Researcher: What are the two sequences we're discussing?

Modeller: The target is a riboflavin biosynthesis protein from Chloroflexota, possibly one domain of it. The binder is a 75-residue minibinder.
Target: MTDFIQLDRHDIKQAWVAVGTFDGVHHGHQTLIQQLVTQAHAEHSPAVVVTFHPHPAVYFGRASLGHNLTEPDEREALLKELGVDEVFTLPFDAQLANLTALNFMQMLKDQLDVSHLLIGFNFALGRDRAGDLDTLQQLGKIIGYEVEVIPPIKMGEATISSSQIRSLLQEGLIREANEMLGRPYFLSGKVIHGEHRGNQLGFPTANLDLPRERLLPARGVYACRAFVNGSAYVAVTNIGVRPTFENPLEYPRVEPHLLDLDRDLYGDFLKLDLLEYLRPEKAFASSADLIAQVNRDIEKTRELFNHAR
Starting binder: MRKSEEELRENFMEFLRDYFKRQGLDGSFAIMIFAQLLAEDFPDFPDKGGDYRTLSEEEKEEKIEEFEKFLDENY

The two are predicted to dock like this:
């Protein structure tokens, strides 16, 4: 039934397990995970997260390209930073999707010796059908685990949600999105060939290689902090259109210009923390107009970072 | 008359089970994960309508169409 799922961690005993997508690892996720870690470690037990890739909404055909807030390795790193001992990312495919809740929970017992399952209060509740709270609790009595329900987390009167964060990002409301995330929204990737025009005009730019499934925020120019080769830099980043099915040859354009760095970044791994939306994209009649605007963007960005210090 | 939050979620779970069954997905794990996804992404959905089990086939098809439109508009 679950032979295709191999976690290979028979040394794990009495695990406290949370199961979910955790895409974005936002403030609401962090609260649940902090409780997972606190409760597990109070018993000297491991805190374990089981998650999925691709995102289940992608598998169900309900999310297109540009849906992910985090990549699997980024999500794992964020979760481990919160104190999670192990993260398992399962392929979300037809074999996984056709499991019963019994088969899945039995696998968790067999491979992780699950002792506690933590779920959010927003987890679907229902009648005695496989996969609801009553069903999970009844399975726990048979298999030998406890279910813990974590209350929902709100900011003011609003509940934090990944959908709201995606909407804020797509509207260019980066500050609001970052507050819900509990950290700056970031984009990471290898530097590939950038726009030649920026180099010719004295503003060397990179082009960041991103998965097509990664959500890009609203088009425009952003003040960023860039991390490369163990150092942090101030950056001004242009974010362009994502490709559509009608125009598959259009490439996403995430083009940072790192301040105070005169070095080719081709092939390096770059992380960009997006901190402030400066302006929408503009078309320029001349190179002089472009240079003047880029210099204003740089000046505003330096001011933002000087005041933040 | 307002239904309890538990009753509203139970009604929605019945809807989701029927929705996925019509698509050939009979795995209870998939339904559980999709319900969790919707509850996280849209905390105010799905508190609508009457008891799904009592609906006619035509009414169920209307609910399914409304749901798919909601997904298309929000995902």

Researcher: Where does the binder sit?

Modeller: Mostly on a greasy surface. Helix 2 of the binder carries F29, I33 and F34 towards the target's F52, P56, F60, F92 and L96. Helix 1 runs past the target's L125, R127 and R129, and helix 3 lies near its R62. At the end of helix 2, the binder's D41 pairs with the target's R166. These structures are computed, and so is every verdict on binding that follows; nothing has been measured in a lab.

Researcher: Take a mutant with R9L, E10K and M13A on helix 1, plus I33W on helix 2. Which direction is binding predicted to move?

Modeller: Downward, most likely. In the incumbent, R9 and M13 pack on the target's L125, E10 forms a salt bridge with R127, and I33 sits against F52, P56 and F92. The mutant has no reliable modelled placement, so its new contacts can't be read. One plausible cost is E10K, which points a positive charge at the target's positive R127, but the four changes aren't separated. The starting design stays the incumbent.

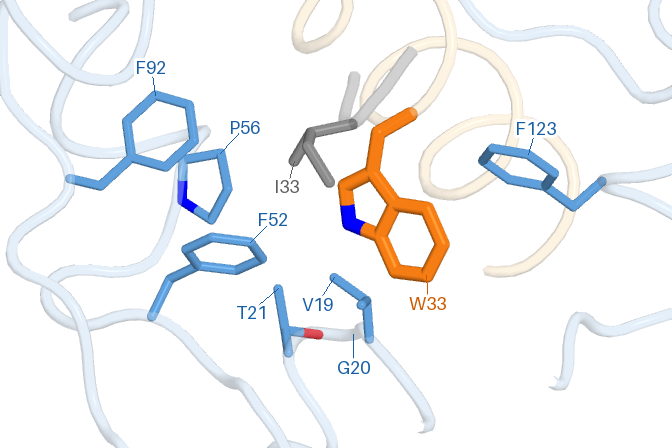
Close-up of I33W near the target's F52, P56 and F92, with the old side chain gray, the new one orange and the target's residues blue. Only one of the repeated predictions is pictured each time, with dashes for its possible hydrogen bonds; the text counts only contacts that most of the models share.

Researcher: Now four changes along helix 2: F29Y, A30V, F34Y and A35G. Is the mutant predicted to bind better or worse?

Modeller: Worse, by the prediction. F29 packs on the target's F52, L96 and F104, A30 on A97, and F34 on F60, while A35 touches nothing steadily. Again the model finds no dependable placement for the mutant. Tyrosine adds a polar hydroxyl, which may suit F29's greasy surroundings poorly, though no single change can be blamed. The incumbent is unchanged.

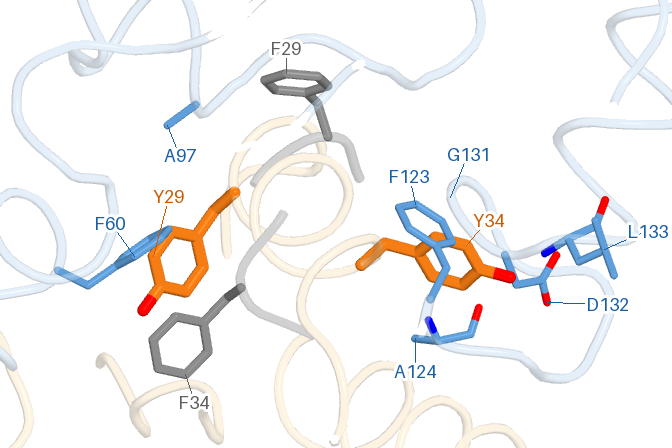
Close-up of F29Y and F34Y, laid onto the earlier design's pose, with the target's F60, A97 and F123 among the residues drawn.

Researcher: Next, L37S and E40D on helix 2, with D72K on helix 3. Positive, negative or null for predicted affinity?

Modeller: Positive, most likely. S37 packs on the target's P56, where L37 packed on H55. D40 hydrogen-bonds to H29 instead of H26. K72 gives up D72's salt bridge with R62, and E68 and L71 lose their contacts with R62 too. Elsewhere, Y19 now packs on F60 and D41 gains a hydrogen bond to H55. The contacts don't show which change matters most. All three carry forward in the new incumbent.

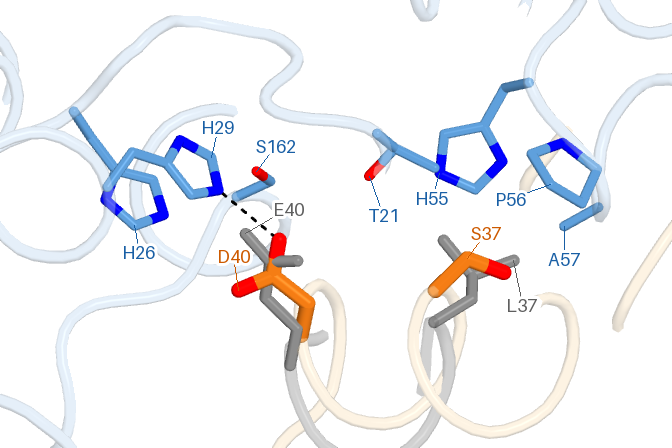
Close-up of E40D and L37S, with the target's H26, H29, H55 and P56 among the residues drawn.

Researcher: What about S37L and D40E, which restore the original residues, together with A39L and F42H? Does that strengthen, weaken or preserve predicted binding?

Modeller: It weakens binding, by this estimate. Locally the mutant looks well packed: L37 reaches the target's G20, T21, F52 and P56, L39 stays on N122, E40 bonds to T21 and H29, and H42 stays on S163. But Y19 loses F60, L25 loses A97, and S28 loses its backbone bond with L99. Perhaps the bulkier side chains disturb the fit elsewhere. None of the four is kept.

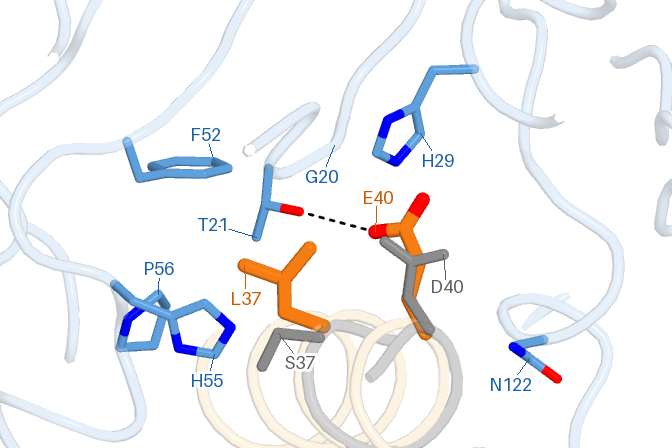
Close-up of D40E and S37L, with the target's T21, H29, F52 and P56 among the residues drawn.

Researcher: Consider R2E near the start of the chain, Y19F on helix 1, D26S in the loop and A30G on helix 2. Is predicted binding going down?

Modeller: No, it is predicted to go up. F19 keeps Y19's packing on the target's F60, and S26 keeps the backbone hydrogen bond to N98. G30 makes only faint contact where A30 packed on A97, and residue 2 has no steady contact either way. F20 gains A97, L25 gains A94, and A39's backbone bonds to N122, while R17 moves off R129. The hydroxyl of Y19 is probably dispensable against F60, but the gain belongs to the set. All four join the incumbent.

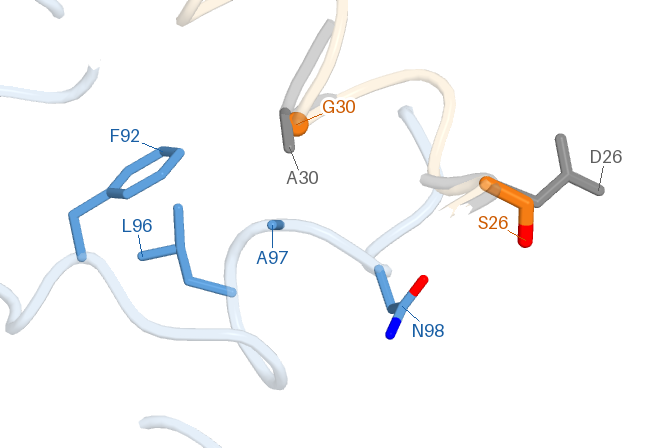
Close-up of A30G and D26S, with the target's F92, L96, A97 and N98 drawn.

Researcher: Suppose the incumbent acquires R9L on helix 1, A35G on helix 2 and N74G on helix 3. Which way does predicted binding move?

Modeller: Downward, and by a large margin. R9 packs on the target's L125 and G126; L9 only grazes them, perhaps because leucine is shorter. Residue 35 has no steady contact before or after, and G74 loses N74's faint touch on S64 and H67. The whole pose shifts, costing L25 its packing on A94, F29 its packing on T100 and A39 its bond to N122. The trio can't be untangled, and the incumbent stands.

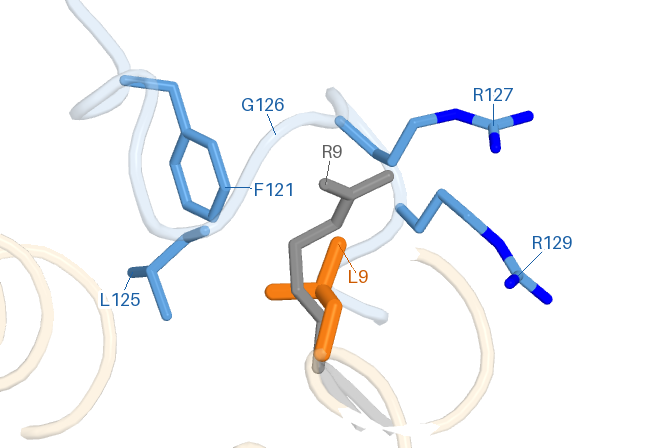
Close-up of R9L, with the old binder laid onto the new pose and the target's L125, G126 and R127 among the residues drawn.

Researcher: Then R17H and F19I on helix 1, with F34G on helix 2. Better or worse?

Modeller: Much worse, apparently, in the model. F19 packs on the target's F60, but I19 has no steady contact. F34 covers P56, A57 and F60, while G34 barely reaches F60. H17 only brushes D132. F20 and L25 also lose packing on A97 and A94. Losing two aromatic rings beside F60 is a likely reason, with their shares unknown. The incumbent remains.

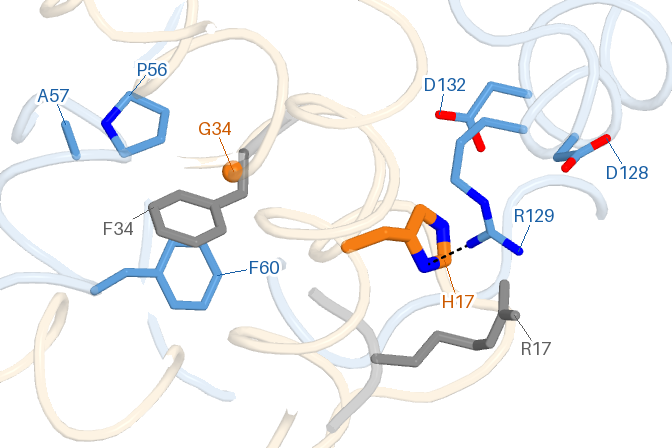
Close-up of F34G and R17H, with the target's P56, A57, F60 and D132 among the residues drawn.

Researcher: Rate E10D on helix 1 with F34Q and A39P on helix 2: positive, negative or null for predicted affinity?

Modeller: Strongly negative, most likely. E10 has no steady contact in this incumbent, F34 packs on the target's P56, A57 and F60, and A39 packs on N122 and bonds to it through its backbone. The mutant's placement is too uncertain to read. F34Q puts a polar chain where an aromatic ring met a greasy patch, which probably hurts, but A39P may hurt as well. Nothing carries forward.

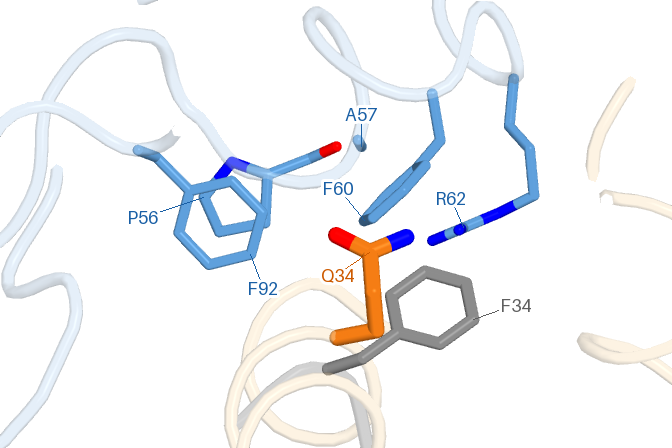
Close-up of F34Q, with the target's P56, A57, F60 and F92 among the residues drawn.

Researcher: How about E10R, D41E and L71Q, one on each helix? Strengthens, weakens or preserves?

Modeller: It weakens predicted binding. E41 keeps the salt bridge with the target's R166 and the hydrogen bond to H55, but loses D41's backbone bond to S161 and one of its backbone links to S163. Q71 gains a hydrogen bond to the backbone of A57, R10 finds no steady partner, and Y75 loses H55. Glutamate has D41's charge but is longer, so size may matter here. The incumbent holds.

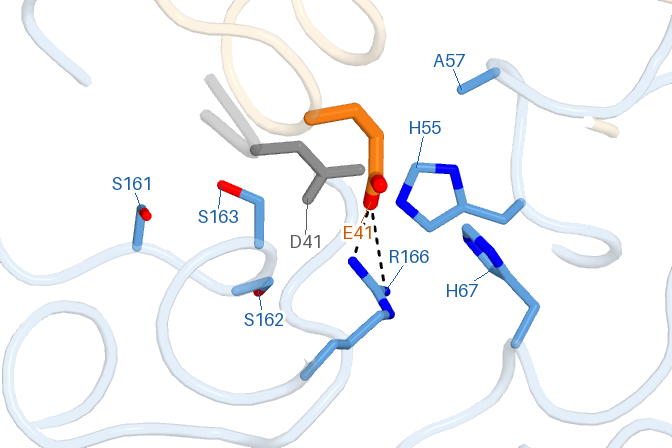
Close-up of D41E, with the target's H55, S161, S163 and R166 among the residues drawn.

Researcher: With R9F on helix 1 and F34L, S37L and D40E on helix 2, is predicted binding going down?

Modeller: Yes, it is predicted to go down. F9 still packs on the target's L125 and adds G131. L34 keeps F60 but loses P56 and A57. L37 moves to H55 and A57, and E40 trades D40's bond to H29 for faint touches on N122 and S161. D41 also loses its bond to H55. Swapping F34's flat ring for leucine may cost coverage, though the four changes came together. The incumbent is unchanged.

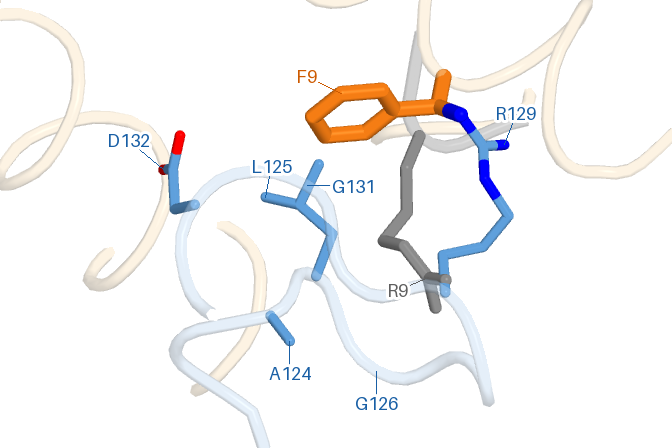
Close-up of R9F, with the target's L125, G126, G131 and D132 among the residues drawn.

Researcher: Try Q23D on helix 1, L25N in the loop, S28D at the start of helix 2 and N74T on helix 3. Which direction?

Modeller: Downward, most likely, and far down. Q23 packs on the target's F60, L25 on F60, A94 and A97, and S28 bonds to the backbone of A101 and, backbone to backbone, with L99. N74 barely touches S64 and H67. No credible pose emerges for the mutant. Polar N25 is a poor match for the greasy surface under L25, a probable but unisolated cause. The incumbent stays.

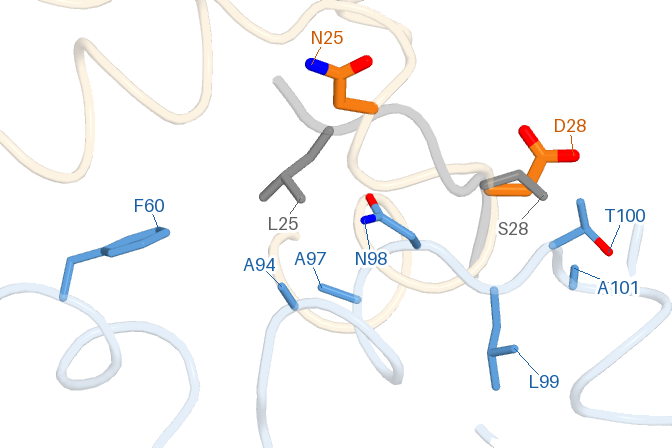
Close-up of S28D and L25N, with the target's F60, A97, L99 and A101 among the residues drawn.

Researcher: And E10H on helix 1 with M32I and S37L on helix 2: better or worse?

Modeller: Worse, by the prediction. I32 keeps the target's F123 and exchanges L136 for G131. L37 again spreads over G20, T21, F52 and P56, more than S37 touches. H10 has no steady contact. F20 loses A97, and D41 loses its backbone bond to S161. The contacts don't clearly explain the result, but they show that extra packing at 37 doesn't guarantee a gain. No change is adopted.

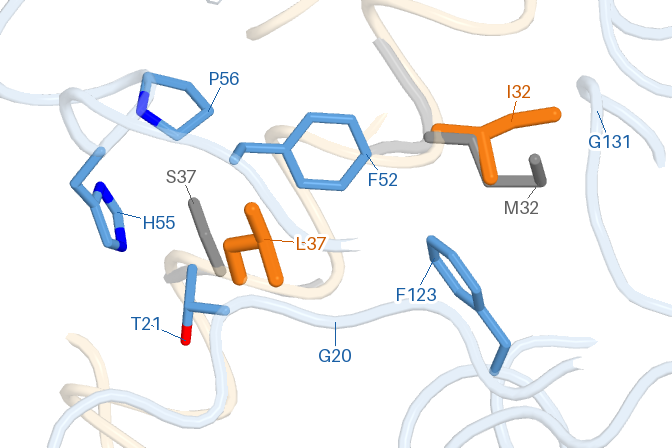
Close-up of M32I and S37L, with the target's T21, F52, P56 and F123 among the residues drawn.

Researcher: Rate M13E on helix 1, D40N on helix 2 and P46L in the following loop.

Modeller: Negative for predicted affinity, most likely. M13 packs on the target's L125, whereas E13 sits near D132, another negative charge; that repulsion is a reasonable suspect. N40 bonds to N122 and packs on S161 instead of bonding to H29. L46 loses P46's packing on L125, and P43 drops T159 and S161. The causes stay mixed, and the incumbent stays put.

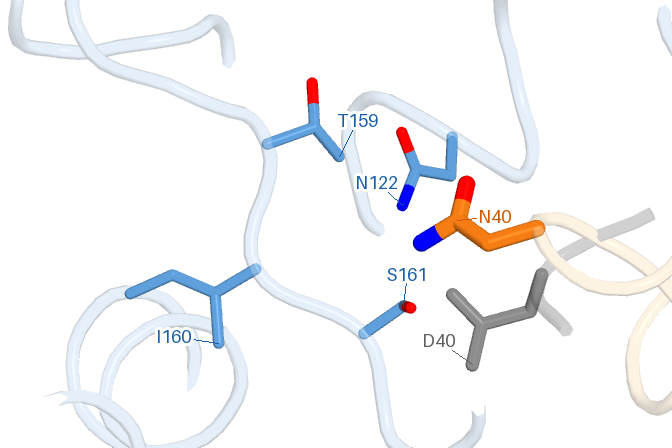
Close-up of D40N, with the old binder laid onto the new pose and the target's N122, T159, I160 and S161 drawn.

Researcher: What is the best estimate for S37Y and D41L on helix 2 with F42Q just after it?

Modeller: It weakens predicted binding, by a wide margin. Y37 packs on the target's T21, H55 and P56, but L41 loses the salt bridge with R166 and the bonds to H55, S161 and S163, leaving only faint contact. Q42 barely meets S163, where F42 packs. Removing D41's negative charge opposite R166 is the likeliest loss, though not an isolated one. The incumbent survives.

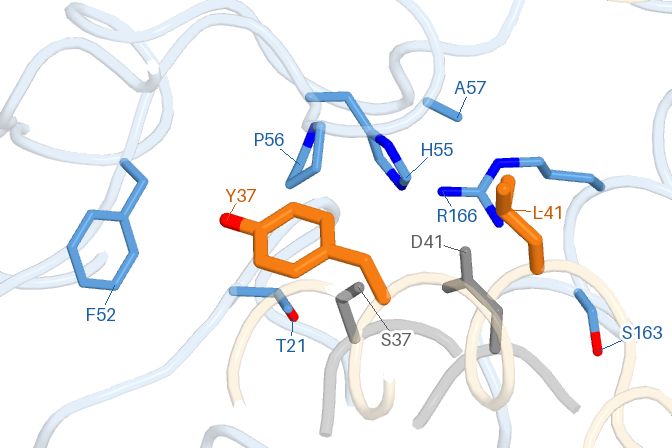
Close-up of D41L and S37Y, with the target's H55, P56, S163 and R166 among the residues drawn.

Researcher: With F19L on helix 1 and Q36N and D41E on helix 2, does predicted binding go down?

Modeller: Yes, down. L19 still packs on the target's F60, and N36 still packs on F123. E41 keeps R166, H55 and the backbone bond to S161, but loses both backbone links to S163. L25 gains Y59, while Y75 loses H55. As with the earlier D41E mutant, keeping the charge isn't enough to rescue the set; the longer side chain may be part of the reason. The incumbent is kept.

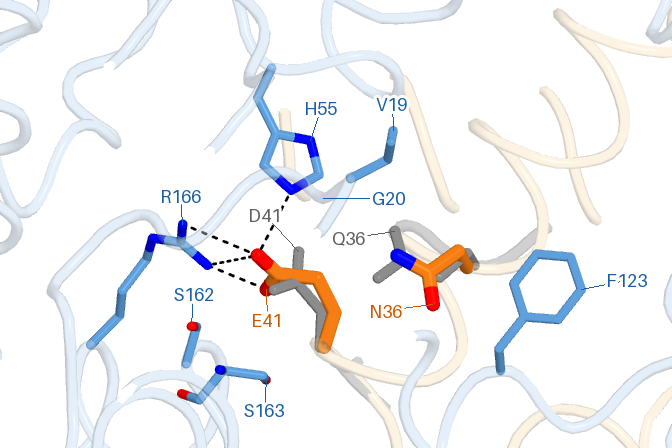
Close-up of D41E and Q36N, with the target's H55, F123, S163 and R166 among the residues drawn.

Researcher: If the incumbent acquires F20Y on helix 1, Q36A on helix 2 and F42H in the loop, which way does binding move?

Modeller: Upward, most likely. Y20 keeps F20's packing on the target's F60 and A97 and adds a hydrogen bond to the backbone of A97. A36 still packs on F123. H42 keeps S163 and adds a hydrogen bond to it. A39 and D41 each lose a backbone bond, to N122 and S163. Polar groups that find partners without giving up packing may explain the gain, shared among the three. All three are carried forward.

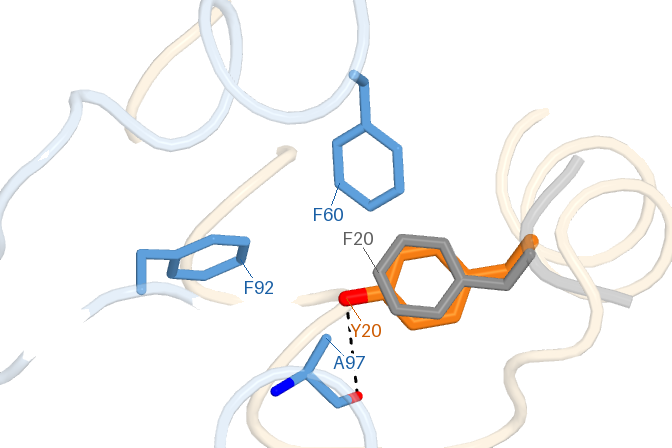
Close-up of F20Y, with the target's F60, F92 and A97 drawn.

Researcher: That was the last mutant. Which design is best overall?

Modeller: This last incumbent, predicted to bind far better than the start. It combines L37S, E40D, D72K, R2E, Y19F, D26S, A30G, F20Y, Q36A and F42H.
Final binder: MEKSEEELRENFMEFLRDFYKRQGLSGSFGIMIFAASLADDHPDFPDKGGDYRTLSEEEKEEKIEEFEKFLKENY

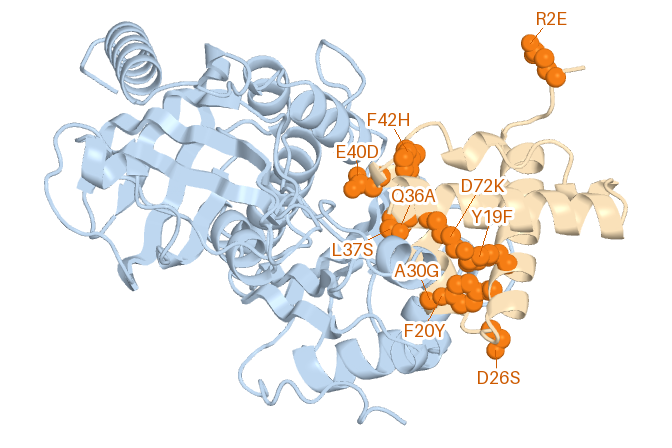
The whole final complex, with the target pale blue, the binder pale orange and the side chains that differ from the start as orange spheres.

Researcher: So what does this target want from a binder?

Modeller: The predictions favor a greasy, aromatic core. Keep phenylalanine at 34: tyrosine, glycine, glutamine and leucine all appear in losing sets. Phenylalanine also looks best at 19, and F29, I33 and L25 are worth keeping against the target's F52, F60, F92 and A97. Position 20 accepts tyrosine, whose hydroxyl finds a partner.

At the end of helix 2, the predictions favor aspartate at 41, facing the target's R166, and at 40, near H29. Glutamate at either appears only in losing mutants, as do D41L and D40N. Keep 37 small: serine arrived in a winning set, while leucine and tyrosine came with losses despite touching more. Histidine at 42 suits S163 in the final design, though it also appeared in one losing set.

On helix 1, keep R9 and M13 by the target's L125, and E10, which pairs with R127 in the final model. Avoid negative charge near D132, polar swaps in the greasy core, and proline at 39. Nearly every lesson comes from changes made together, so each is a lean, not a proof.